# Antibody mutations against an RbsD/FucU transport family protein

An arginine in a proline-rich loop is the most distinctive residue of this site on a bacterial RbsD/FucU transport family protein. The binder is an antibody Fv, with heavy (HC) and light (LC) chains each numbered sequentially. All structures and outcomes are computed predictions, not measurements, and real binding may differ.

Target: MLKGIPSILSPELLKVLMEMGHGDEIVLGDGNFPAASHAKRLVRCDGHGVPELLEAVLALFPLDTYGDQPVSLMAVVPGDPVQPVIWETYGELIGRHLPRAPMGQLERFAFYARAKEAYAIVATSESALYANIILRKGVVT

Starting design: VH: QVQLVQSGSEVKKPGASVTVSCKASGYNLTRFELHWVRQAPGQGLEWIGWINPYYGETNYGQKFEDRVSMTRETSISTAYMELRSLRSDDTAVYYCLTVMNYVLNFLEYWGQGTLVTVSS VL: DIQMTQSPSTLSASVGDRVTITCRASQTINKYLAWYQQKPGKAPNILIYKASELKNGVPARFSGGGSGTEFTLTISGLQPDDFATYYCQQYKGTKDTFGQGTKVEIK

Here is the predicted structure of the unmutated complex.
Amino acid sequence: MLKGIPSILSPELLKVLMEMGHGDEIVLGDGNFPAASHAKRLVRCDGHGVPELLEAVLALFPLDTYGDQPVSLMAVVPGDPVQPVIWETYGELIGRHLPRAPMGQLERFAFYARAKEAYAIVATSESALYANIILRKGVVT
Amino acid sequence: QVQLVQSGSEVKKPGASVTVSCKASGYNLTRFELHWVRQAPGQGLEWIGWINPYYGETNYGQKFEDRVSMTRETSISTAYMELRSLRSDDTAVYYCLTVMNYVLNFLEYWGQGTLVTVSS
Amino acid sequence: DIQMTQSPSTLSASVGDRVTITCRASQTINKYLAWYQQKPGKAPNILIYKASELKNGVPARFSGGGSGTEFTLTISGLQPDDFATYYCQQYKGTKDTFGQGTKVEIK
């Protein structure tokens, strides 16, 4: 463990976050996300939900302000009645670091295609449906 | 029920300072950005700046950078805006507002406004 | 700072009219634009965000359009409650600015 580093962040995850450059993306996948089959680099954070990992990541990870889509969510599939309450939690956490951050939605297969191009995918045990989130790295100033 | 309650009106002389408070209830002050906006009599809206109440980070409009300070006291759910070196053209109603930016929703709550009058 | 130029300054209209207010940004703000309505003696209320997204509870007669540097607010079928002052606001990046306002008056 290190001073100033949230203890939930493993050495592997810290290495990935450090190696990412401006514009690189990382996916935090919910428990049902096909992380292993889609990842260029897979980081396992089994036993953790996305909100606590997201909060810890955002303490160190600058969100992109040069583009117009620093955060992307996977849209609810047409006809599915699910209302992803967890998205409100994501908005609160992200807003602490980038007020009024744009948060967009991608159709399921567009989300999968985007995830395949991400620098890394984090596999989690998040049980909420539609809880996947993509973050784009900005610059430290 | 989200509510922002501001301190009462103030009368100040040129060169003085004023501090306006904004007490939040119905939500955790630290979770959302809080903005300050003013409106001079008969004039338009003018954005002063925002504070991130979680970290205390601020961003000010260029016009105000030399004269404004925004702070908060999380233990009493209160934000503060100080404007220094007051001039007569600082006479305005000062508003605080919180912006709750959710993915499918955009919520915004305004304080009742605080009249600051600067006259000799 | 990004400057917002709003026109017209004042607009006279009758109930039932279609009115259009324009807002121009000094540089691209993509779709990071909001529209506000303000009635005398009251705090402003947000109508539209992301240039065209209607806030929940705002009547469908309000619509927003545009992107980049040119934006419009349209009121289709003006109602007595719509006589107010309207402001655009850009919120691209970390600093905001407002337009000068458009007062919509009864003819």

## HC Leu104 to Gly

HC Leu104, in CDR-H3, has no assignable contacts because the starting design cannot be placed reliably. Mutation to Gly is predicted to be very helpful, and this candidate becomes the current lead. Gly104 makes no consistent target contact, so the benefit may come from removing bulk or freeing the loop's backbone.

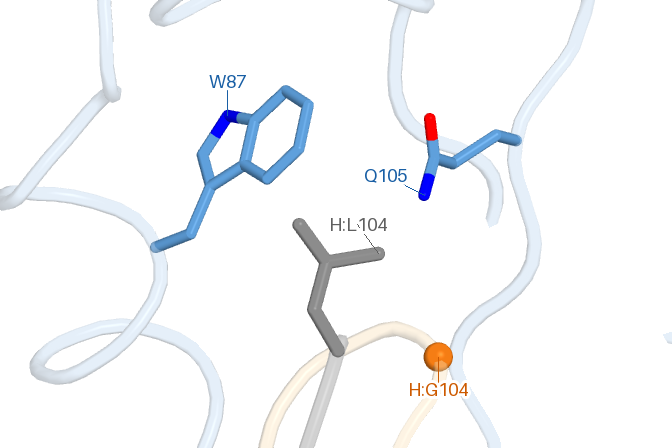
HC Leu104 to Gly with target Trp87 and Gln105; close-ups show old side chains in gray, new ones in orange and target residues in blue. Here and below, any dashes link polar atoms that lie close in one sampled model; the text goes by what most predictions agree on, which may be fewer bonds.

## HC Glu33 to Thr

In CDR-H1, Glu33 lies against target Pro99 and hydrogen-bonds to the Arg100 backbone. Thr is predicted to be very helpful and is carried forward. It keeps the Pro99 contact, which HC His35 and Val99 now share, while HC Tyr55 bonds to target Glu55 and some contacts with Arg96 and Asp68 lapse. A small, neutral side chain probably suits the nonpolar proline ring better than a carboxylate.

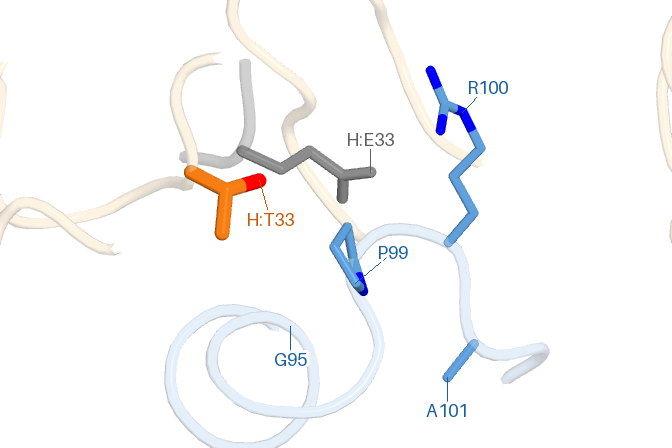
HC Glu33 to Thr with target Gly95, Pro99, Arg100 and Ala101.

## HC Trp50 to Val and Asn101 to His

Trp50 (CDR-H2) rests on target Pro99, and Asn101 (CDR-H3) hydrogen-bonds to the target Ala101 backbone. Together the mutations are predicted to be very harmful. His101 reaches more of the target, but Val50, HC Thr33 and HC His35 are all out of contact with Pro99. Uncovering that proline may be the cost, although neither mutation is tested alone.

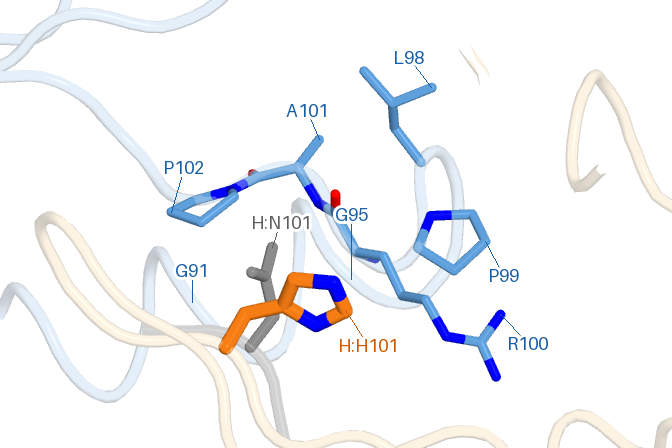
HC Asn101 to His with target Gly91, Gly95 and the Leu98–Pro102 loop.

## HC Arg31 to Asn

Arg31, in CDR-H1, forms a salt bridge with target Glu92. Asn is predicted to be harmless but no improvement, so Arg stays. The amide touches and hydrogen-bonds to Glu92, suggesting that a neutral polar partner suffices.

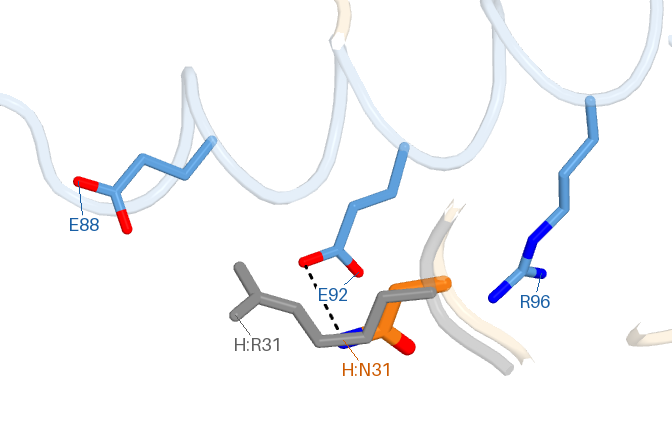
HC Arg31 to Asn with target Glu88, Glu92 and Arg96.

## HC Arg31 to Lys and Tyr54 to Leu

Arg31 pairs with target Glu92, while Tyr54 (CDR-H2) leans on target Arg96. The combination is predicted to be helpful and becomes the current lead. Lys31 retains the salt bridge and adds a backbone hydrogen bond to Arg96, which Leu54 and now HC Thr33 also touch. A closer fit to this helix may explain the gain, but neither mutation can be credited separately.

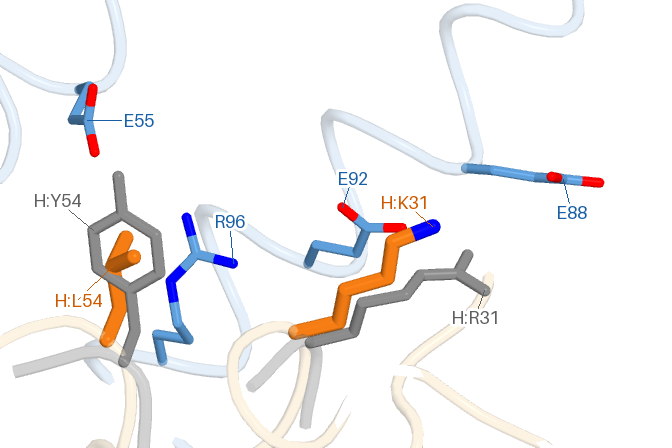
HC Arg31 to Lys and Tyr54 to Leu with target Glu55, Glu88, Glu92 and Arg96.

## LC Gly93 to Asp

Gly93, in CDR-L3, only grazes target Thr65 and Leu98. The candidate with Asp performs about equally: the mutation is predicted to be harmless and is not kept. LC Lys50 and Lys92 gain hydrogen bonds, but Asp93 remains peripheral, which probably explains the tolerance.

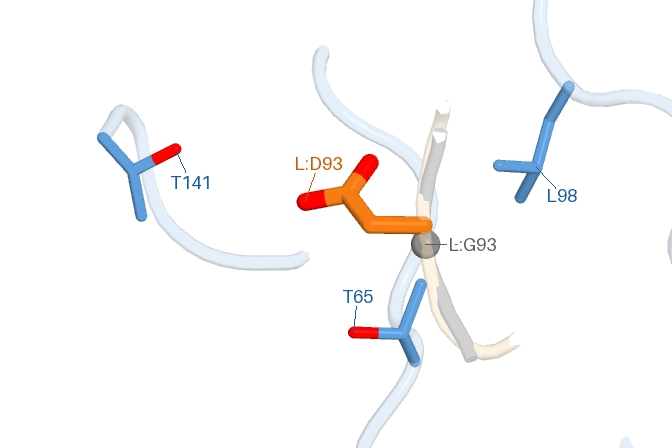
LC Gly93 to Asp with target Thr65, Leu98 and Thr141.

## HC Leu54 to Lys

Leu54 sits against target Arg96. Lys is predicted to be harmless, with no advantage, and Leu remains. Lys54 keeps that contact and forms a salt bridge with target Glu55, but its charge lies near Arg96, so attraction and repulsion may cancel.

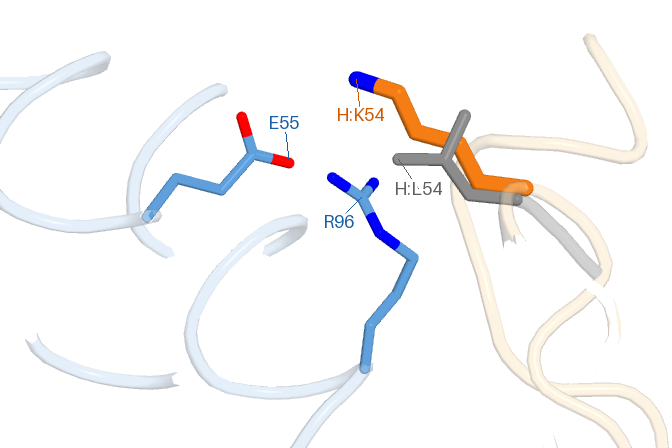
HC Leu54 to Lys with target Glu55 and Arg96.

## HC Thr30 to Gln and LC Gly93 to Val

HC Thr30 (CDR-H1) brushes target Arg96, and LC Gly93 brushes Thr65 and Leu98. This pair is predicted to be harmful. Gln30 and Val93 stay at the margin, and the contacts neither explain the decline nor show which mutation is responsible.

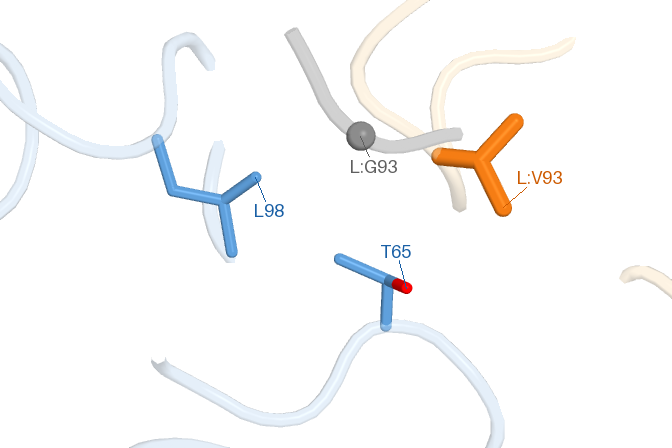
LC Gly93 to Val with target Thr65 and Leu98.

## HC Lys31 to His

Lys31 forms a salt bridge with target Glu92 and bonds through its backbone to Arg96. Mutation to His is predicted to be harmless, leaving the current lead unchanged. His31 keeps the backbone bond and hydrogen-bonds to Glu92, again suggesting that the charge is optional.

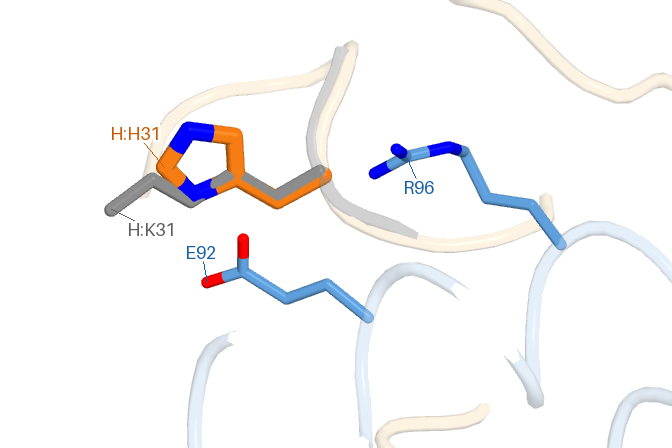
HC Lys31 to His with target Glu92 and Arg96.

## HC Thr33 to Ala and LC Asp96 to Gln

HC Thr33 touches target Arg96 and Pro99, and LC Asp96 (CDR-L3) forms a salt bridge with target Arg100. Changing both is predicted to be very harmful. Ala33 reaches only Pro99, Gln96 hardly meets Arg100, and LC Asn30 loses its bonds to target Gly67 and Asp68. The missing charge pair is a plausible cause, but reduced packing could also contribute.

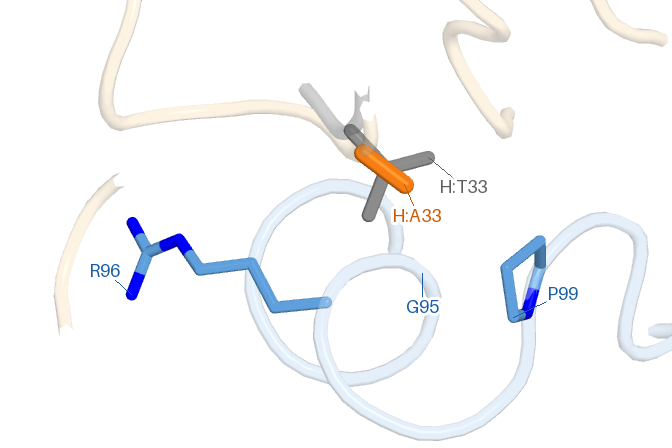
HC Thr33 to Ala with target Gly95, Arg96 and Pro99.

## HC Phe32 to Ile

The ring of Phe32, in CDR-H1, lies against target Glu92. Ile is predicted to be very harmful. It makes no lasting target contact, and HC Val103 loses target Leu73. A branched side chain apparently cannot replace the flat ring.

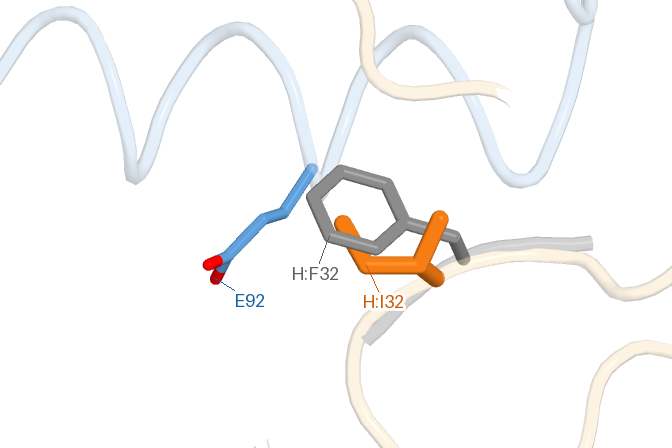
HC Phe32 to Ile with target Glu92.

## HC Phe32 to Lys

The next candidate exchanges the same ring, beside target Glu92, for Lys. This too is predicted to be very harmful. Lys32 gains a salt bridge with Glu92, yet neighboring HC Lys31 and Thr33 lose their contacts with target Arg96. Both substitutions suggest that Phe helps hold CDR-H1 in shape.

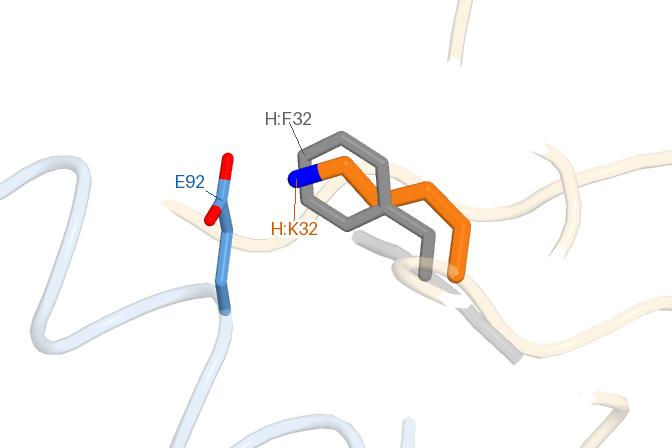
HC Phe32 to Lys with target Glu92.

## LC Lys92 to Phe

Lys92, in CDR-L3, runs along target Thr65 and Tyr66. Phe is predicted to be harmless, without improving on the current lead, and is not adopted. It touches the same residues, so packing probably matters more here than charge.

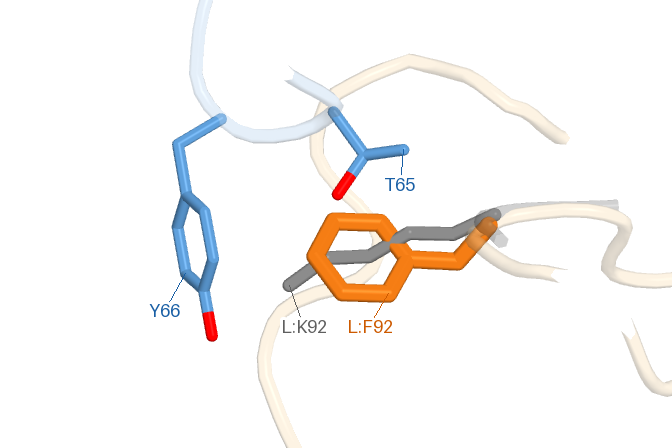
LC Lys92 to Phe with target Thr65 and Tyr66.

## HC Asn52 to Trp

Asn52, in CDR-H2, contacts target Arg96. Enlarging it to Trp is predicted to be harmful. Trp52 touches Arg96 and HC Glu57 gains a salt bridge there, but HC Lys31, Thr33 and Leu54 all lose hold of that arginine. The indole probably crowds them out.

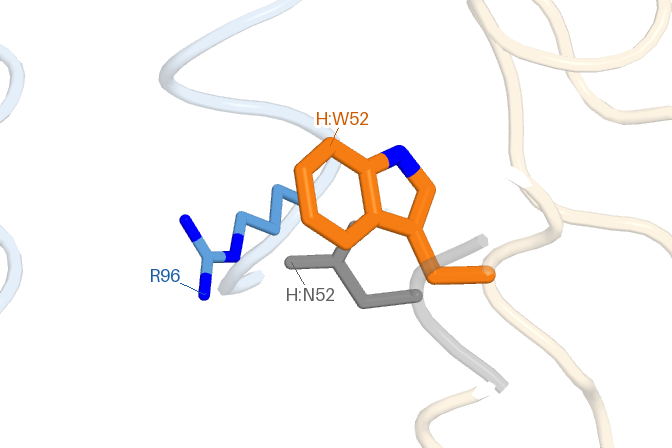
HC Asn52 to Trp with target Arg96.

## HC Phe106 to Met

In CDR-H3, Phe106 rests against target Arg100. Met is predicted to be harmful. It keeps the contact, though HC Asn101 loses target Gly95. A flexible chain may complement the arginine less well than an aromatic face, which can attract a positive charge.

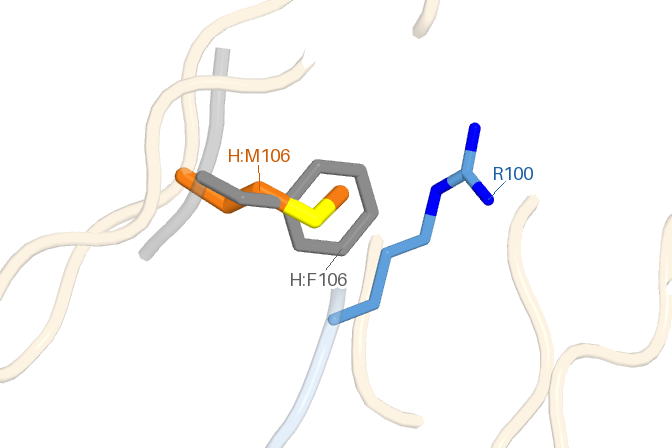
HC Phe106 to Met with target Arg100.

## HC Leu97 to Pro

Leu97, at the base of CDR-H3, has only slight contact with target Arg100. Pro is predicted to be very harmful, and the candidate can no longer be placed reliably. Proline restricts the backbone and lacks an amide hydrogen, so it may distort the strand supporting the loop.

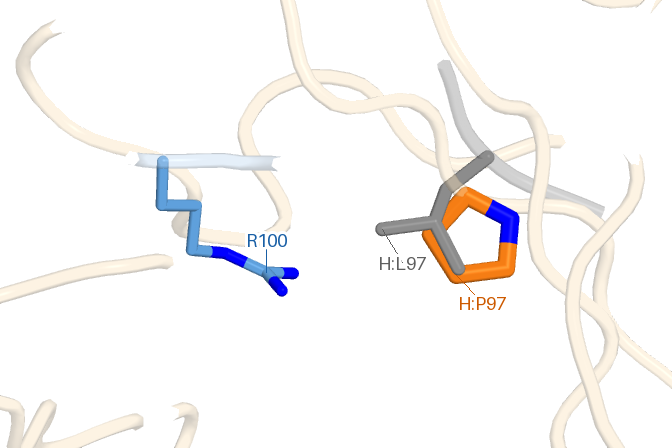
HC Leu97 to Pro, overlaid on the earlier design's pose, with target Arg100.

## The final design

The best design carries HC Leu104 to Gly, Glu33 to Thr, Arg31 to Lys and Tyr54 to Leu. It is predicted to be far better than the start, with a confidently modelled interface.

Final design: VH: QVQLVQSGSEVKKPGASVTVSCKASGYNLTKFTLHWVRQAPGQGLEWIGWINPLYGETNYGQKFEDRVSMTRETSISTAYMELRSLRSDDTAVYYCLTVMNYVGNFLEYWGQGTLVTVSS VL: DIQMTQSPSTLSASVGDRVTITCRASQTINKYLAWYQQKPGKAPNILIYKASELKNGVPARFSGGGSGTEFTLTISGLQPDDFATYYCQQYKGTKDTFGQGTKVEIK

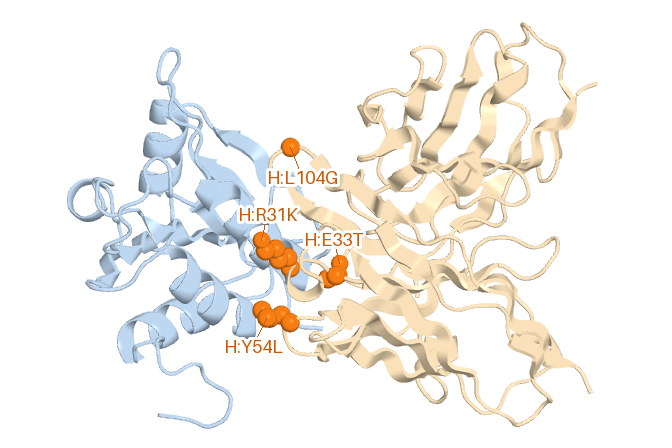
The final complex, with the target pale blue, the binder pale orange and side chains that differ from the start as orange spheres.

## What the predictions favor

The predictions favor enclosing target Arg100 with acidic side chains (HC Glu108, LC Asp96) and aromatic ones (HC Phe106, LC Tyr91). Target Pro99 is covered by HC Trp50, His35 and a small, neutral Thr33. Along the helix, the favored arrangement has a hydrogen-bond donor at HC 31 and Phe at HC 32 facing Glu92, with compact HC Asn52 and Leu54 against Arg96.

In CDR-H3, Gly is preferred to Leu at HC 104, and in the final model its backbone bonds to that of target Met103. Beside it, nonpolar HC Val103 meets target Leu73, Trp87, Met103 and Gln105. LC Asn30, Tyr32 and Lys92 engage the target's Thr65–Asp68 loop.

The predictions disfavor Pro at HC 97, Trp at HC 52 and loss of the rings at HC 32 and 106. Paired mutations also caution against uncovering Pro99 or removing an acidic partner of Arg100. An added salt bridge is no assurance of improvement, particularly when neighboring contacts are lost.